Client: My target is peptide chain release factor 2 from Sphingobacteriales, possibly just one domain of it, and my binder is a 94-residue minibinder.

The target sequence is: MTYKEQYLYLKQKTADSYNLWIKAQNQLASDEDGFLNEQLWDNLEFSASDLQKSQNEFNKFCSIIRKGKFSAHDILGEQQACA

The starting binder is: NKTHKERVLDVAKKQISRLEKKLDKLIKVAKKKDADDEVKFKISQVAFYISQLKQIVEIVEGMEDEEVDEDIVNELKKITLKAQVTVQIVRKLL

Folding the sequences together gives this model.
Amino acid sequence: MTYKEQYLYLKQKTADSYNLWIKAQNQLASDEDGFLNEQLWDNLEFSASDLQKSQNEFNKFCSIIRKGKFSAHDILGEQQACA
Amino acid sequence: NKTHKERVLDVAKKQISRLEKKLDKLIKVAKKKDADDEVKFKISQVAFYISQLKQIVEIVEGMEDEEVDEDIVNELKKITLKAQVTVQIVRKLL
Repeated sequence: MTYKEQYLYLKQKTADSYNLWIKAQNQLASDEDGFLNEQLWDNLEFSASDLQKSQNEFNKFCSIIRKGKFSAHDILGEQQACA
Repeated sequence: NKTHKERVLDVAKKQISRLEKKLDKLIKVAKKKDADDEVKFKISQVAFYISQLKQIVEIVEGMEDEEVDEDIVNELKKITLKAQVTVQIVRKLL
């Protein structure tokens, strides 16, 4: 797996988590009895936590790329020696 | 059998507890990272929403069951959602 492939994977994973969190918000907001539906609140809690994890993973990976100055075609786990 | 009032209060108090735990973590992380004024302001907004929820809970505790109408339940829902959204915004900025 290349750095470009991992970047696109993590970016898509974060986008999917964000969409699930938005869906959880909308289910609560639109449901007339939603406030009393504990499962909708638990789903919001789970999706918010998952989104935080996905965002953190993506940001950490992007930071590694920036500091390492890796090419998009380089293979994950390969390191170049500093000259 | 729980009354409507009791069900509303149970949910509201659970959400306040969740928000308070998140607020405490946000404050600790913001201090550790020496967060800027924008982040600090948004954290204070979460604290303000929690204060509003607590005020509404006190009002509801003083109500008769039949007085707990859709309007007050929707207000609790709206403020709780605003607080949770603001938490996610702060998490992204930190």

What does the site look like?

Consultant: It is mostly helical, running from target W21 to Q55 with a loop around D31. It offers hydrophobic side chains such as L28, F35 and W41, alongside acidic E38, D42 and E45, and the binder meets it with helices 1 and 3. All structures here are computed, so every effect on binding is a prediction rather than a measurement.

Client: For the first round, should I prioritize K77A when choosing which binders to make?

Consultant: No, predicted binding falls sharply. K77, on binder helix 3, hydrogen bonds to the backbone of target L28, A29 and D31 while lying against L28, A29, F35 and W41. Alanine keeps only the F35 contact, and binder L81 also loses touch with L28 and A29. Lysine's long stem and amine tip probably anchor the place where the target helix gives way to the loop.

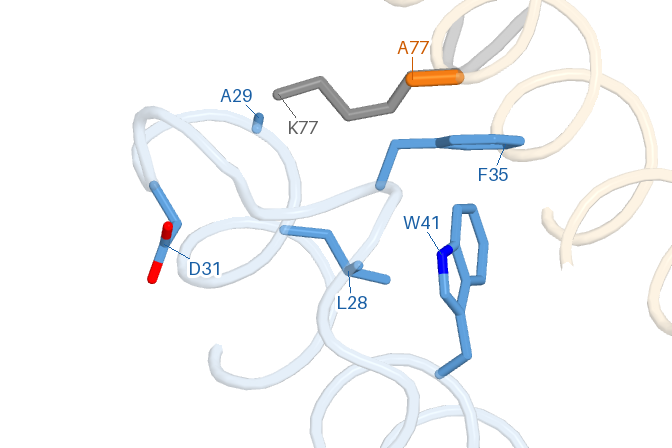
K77A with target L28, A29, D31, F35 and W41, showing the old side chain in gray, the new one in orange and target residues in blue. The close-ups each come from a single predicted structure, whose polar contacts are dashed; the discussion ignores those that don't recur across predictions.

Client: Does L76V improve complementarity with the target?

Consultant: No, modelled binding worsens. Leucine and valine both touch target F35 from helix 3, and binder V11 even gains a contact with target W41. The contacts don't explain the loss, though the shorter, branched valine may fit less snugly and is generally less at home in a helix.

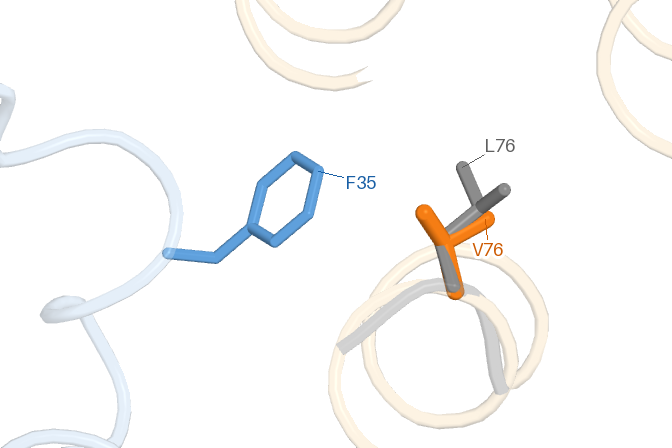
L76V beside target F35.

Client: Does K92L leave binding unchanged?

Consultant: No, predicted binding goes up. Near the end of helix 3, lysine only grazes target Q55, whereas leucine settles against both L51 and Q55, plausibly giving target L51 a nonpolar partner. Elsewhere, binder Q88 gains a hydrogen bond to target Q52 as R91 loses its own, and R18 forms a salt bridge with target E45. Binder L81 trades target A29 for Q25, and K77 leaves W41. This design becomes the parent, the one that further changes build on.

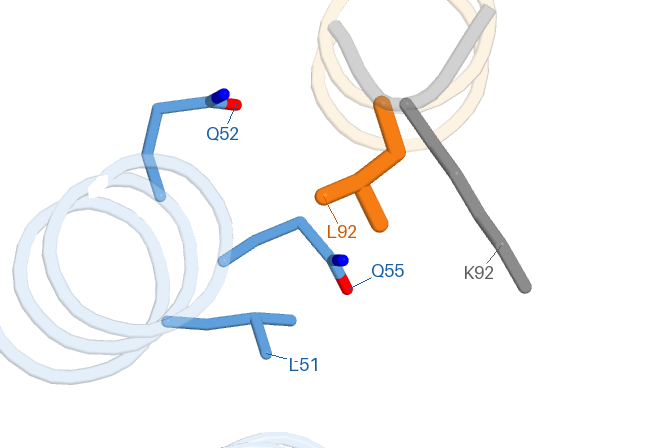
K92L with target L51, Q52 and Q55.

Client: Following R7A, how does the binder compare with the parent?

Consultant: It is predicted to bind comparably. R7, on helix 1, rests against target L36, which alanine hardly reaches. That contact seems to contribute little, and the parent keeps its arginine.

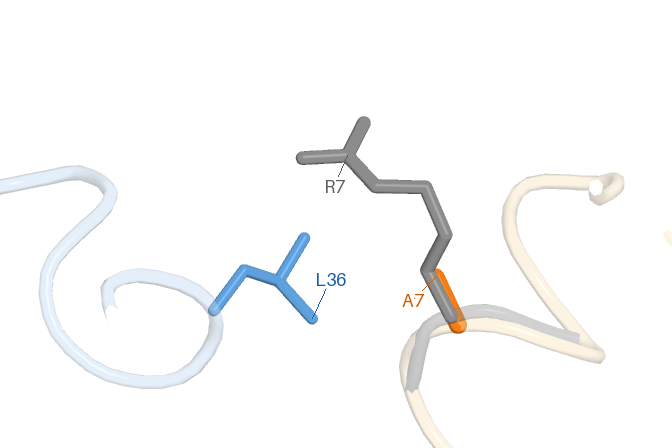
R7A beside target L36.

Client: What happens to binding when the binder carries E75N?

Consultant: It is predicted to improve. Neither glutamate nor asparagine at this helix 3 position makes a lasting contact with the target, so the contacts offer no explanation. Removing a negative charge might help near an acidic site, but that is conjecture. The parent now carries E75N/K92L.

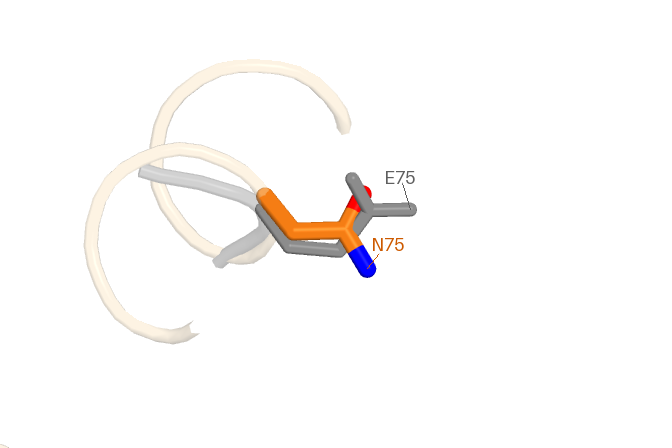
E75N, with no target residue near enough to be drawn.

Client: Should I put K77Y high on my list?

Consultant: No, expected binding falls. Tyrosine touches target L28, F35 and W41 and hydrogen bonds to the backbone of A29, but lysine's bonds to L28 and D31 are gone. Binder K14 switches its salt bridge from target E38 to D42, and binder Q88 loses its bond to Q52. A hydroxyl on a rigid ring apparently cannot replace a flexible amine, which can donate hydrogen bonds in several directions.

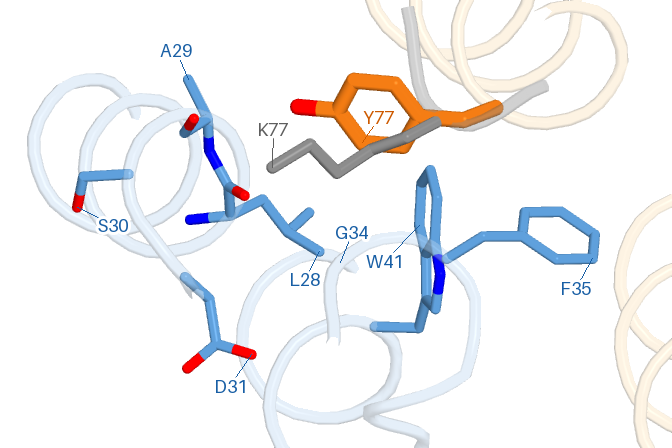
K77Y with target L28, A29, S30, D31, G34, F35 and W41.

Client: Does V73A make a better fit at the interface?

Consultant: No, computed binding worsens. V73 on helix 3 sits against target F35, while alanine only brushes it, and the bond from binder Q88 to target Q52 also disappears. The likely cost is leaving the aromatic ring with less hydrophobic cover.

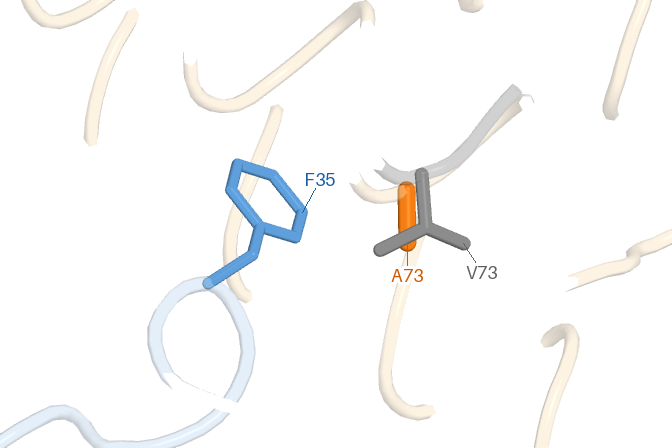
V73A beside target F35.

Client: Does binding stay the same with R7M?

Consultant: Yes, it is essentially unchanged in the prediction. Methionine might seem a natural partner for target L36, yet it makes only glancing contact where arginine lay against it. A nonpolar side chain brings no evident benefit here, so R7 stays.

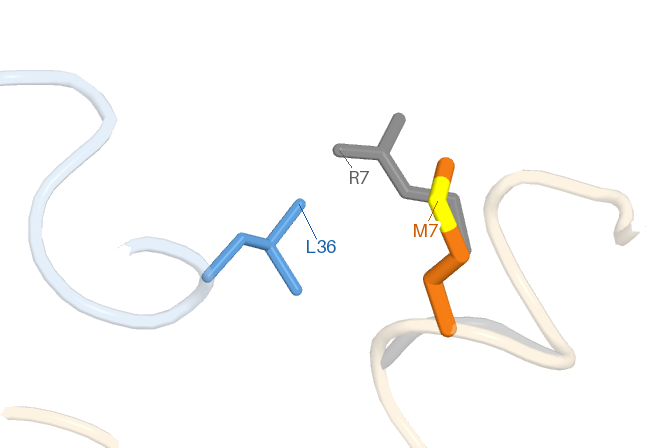
R7M beside target L36.

Client: How does Q84N compare with the parent?

Consultant: It is predicted to bind worse. Both amides touch target L44 from helix 3, but asparagine is a carbon shorter. Binder L81 shifts from target Q25 to A29, and Q88 loses its hydrogen bond to Q52. The shorter reach may alter how the helix sits.

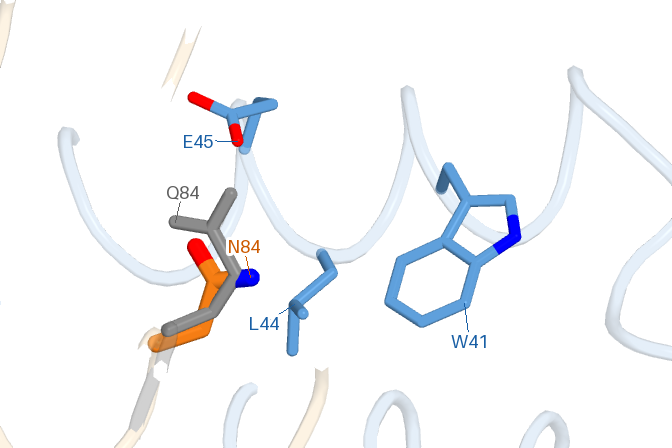
Q84N with target W41, L44 and E45.

Client: What does L92F do to binding?

Consultant: Modelled binding deteriorates. Phenylalanine meets the same target residues as leucine, L51 and Q55, so the contacts alone don't account for it. This spot may suit a compact aliphatic side chain better than a broad, flat ring.

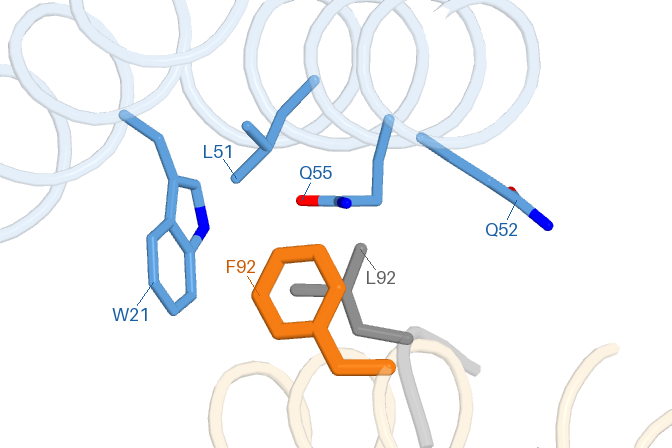
L92F with target W21, L51, Q52 and Q55.

Client: Is Q84R one to prioritize?

Consultant: There is no particular reason to, as predicted binding stays about level. Arginine keeps glutamine's contact with target L44, adds W41 and forms a salt bridge with E45. Binder R18 also picks up target E38. Exposed salt bridges often repay little more than the cost of shedding water, which may apply here. Taken with Q84N, this suggests that length matters more than charge. The parent keeps Q84.

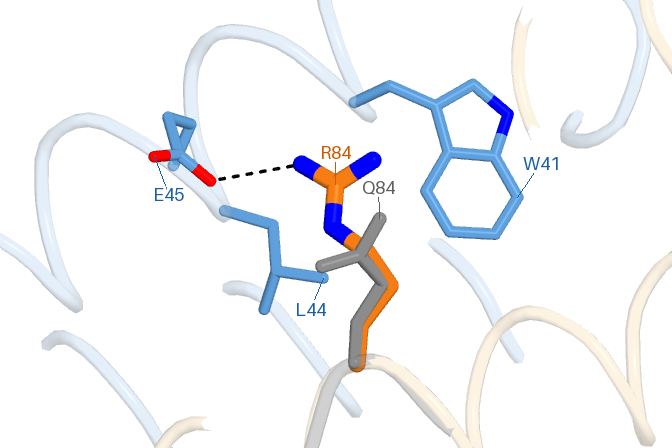
Q84R with target W41, L44 and E45.

Client: Does R7A improve complementarity in the parent that carries E75N/K92L?

Consultant: No, computed binding is about the same. Alanine again gives up most of arginine's contact with target L36, reinforcing the impression that this position is peripheral. The change is not carried forward.

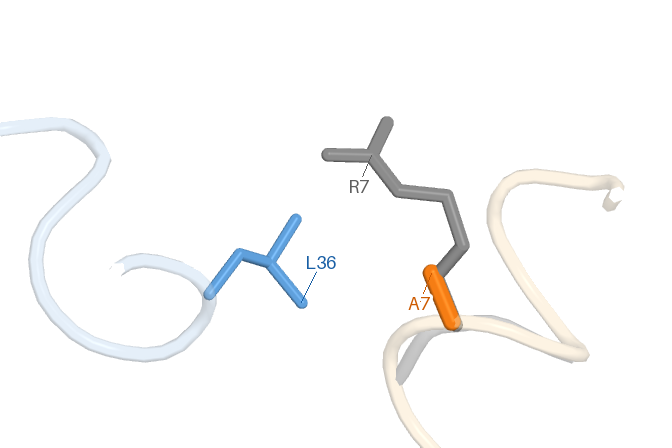
R7A in the E75N/K92L parent, beside target L36.

Client: Is binding unaffected by L76F?

Consultant: No, it is predicted to go down. Phenylalanine touches target F35 just as leucine does, but farther along the helix, binder Q88 loses its bond to target Q52. Pairing aromatic rings is no automatic gain, and the extra bulk may nudge helix 3 out of position.

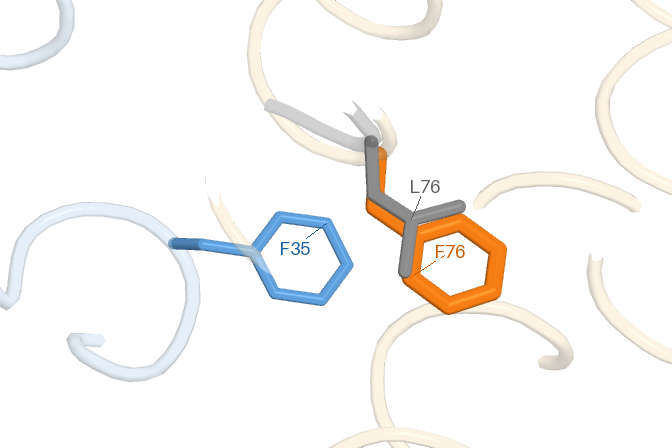
L76F beside target F35.

Client: Where does K77M stand relative to the parent?

Consultant: It is expected to bind worse. Methionine resembles lysine's stem and lies against target L28, G34, F35 and W41, but it makes none of the backbone hydrogen bonds. The bond from binder Q88 to target Q52 goes too. Together with alanine and tyrosine, this points to the charged tip as something that nonpolar contact cannot replace.

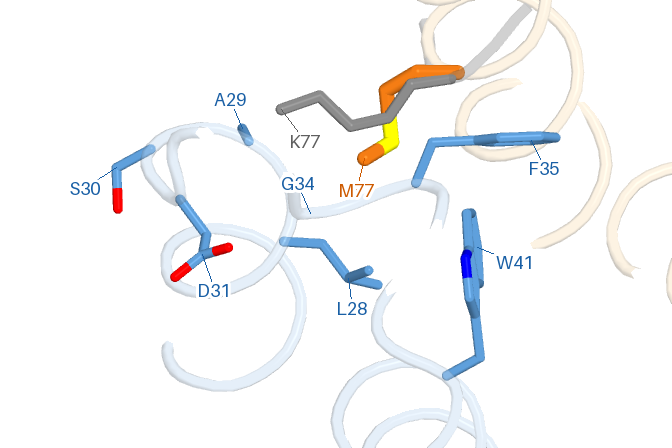
K77M with target L28, A29, S30, D31, G34, F35 and W41.

Client: What happens to binding with Q15I?

Consultant: It deteriorates severely in the prediction. Q15 on helix 1 lies against target W41, and isoleucine keeps that contact while adding F35. Over on helix 3, however, L81 and V85 both lose target Q25, L81 moves to A29, and Q88 loses its bond to Q52. A branched side chain here may disturb the seating of the whole binder.

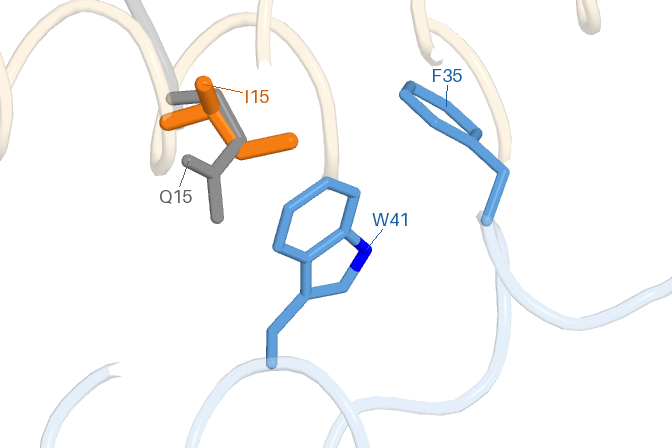
Q15I with target F35 and W41.

Client: Should I prioritize L76Y?

Consultant: No, predicted binding drops steeply. Tyrosine retains leucine's contact with target F35, but binder K77 loses F35, and L81 loses target Q25 and W41. New contacts from binder V8 to F35, V11 to W41 and L81 to A29 do not compensate. The large, polar-tipped ring seems to rearrange its neighbors. With valine and phenylalanine also falling short, leucine's particular shape appears to matter.

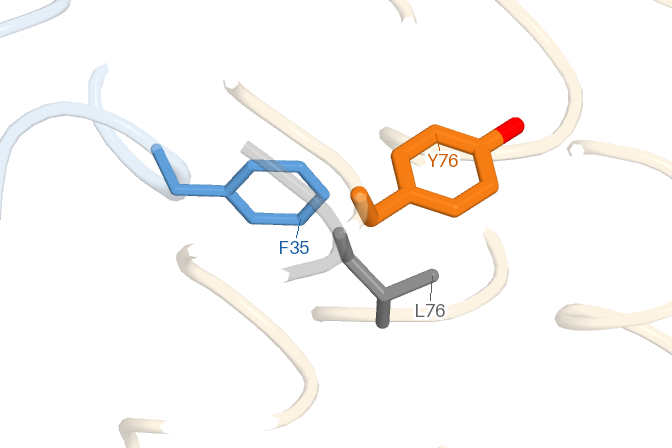
L76Y beside target F35.

Client: Which design comes out best overall?

Consultant: The one carrying E75N/K92L. It is predicted to bind far better than the starting binder, and its interface is modelled with confidence.

Its sequence is: NKTHKERVLDVAKKQISRLEKKLDKLIKVAKKKDADDEVKFKISQVAFYISQLKQIVEIVEGMEDEEVDEDIVNNLKKITLKAQVTVQIVRLLL

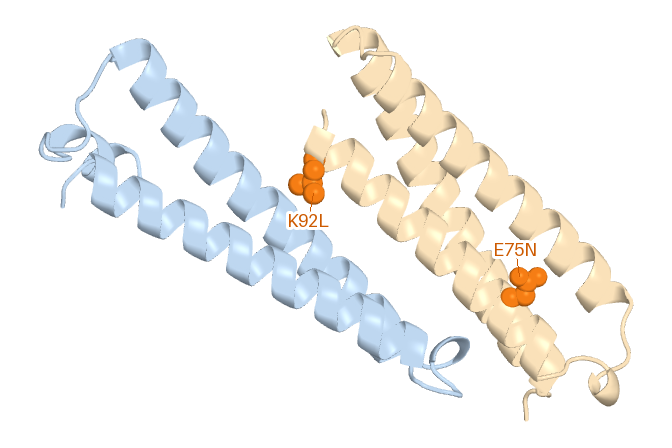
The final complex, with the target in pale blue, the binder in pale orange and the side chains that differ from the start as orange spheres.

Client: So what does this target want from a binder?

Consultant: The predictions favor a well-seated helix 3. They favor lysine at binder position 77 to bond with the target backbone at L28, A29 and D31, valine at 73 and leucine at 76 against target F35, and leucine at 92 against L51 and Q55. Position 84 takes a long side chain, glutamine or arginine, over target L44, and asparagine is preferred to glutamate at 75 for reasons that remain unclear.

On helix 1, they favor glutamine over isoleucine at 15, beside target W41, while position 7 tolerates alanine or methionine. Binder K14, R18 and K22 pair with target E38 and E45, and T80, L81, V85 and Q88 line the interface along helix 3, but no round changes them, so their individual worth is untested.

The predictions argue against replacing K77, shortening 73, 76 or 84, and putting aromatic rings at 76 or 92. They also caution against trusting an added contact by itself, since several changes gain one locally while the binder loses others farther away.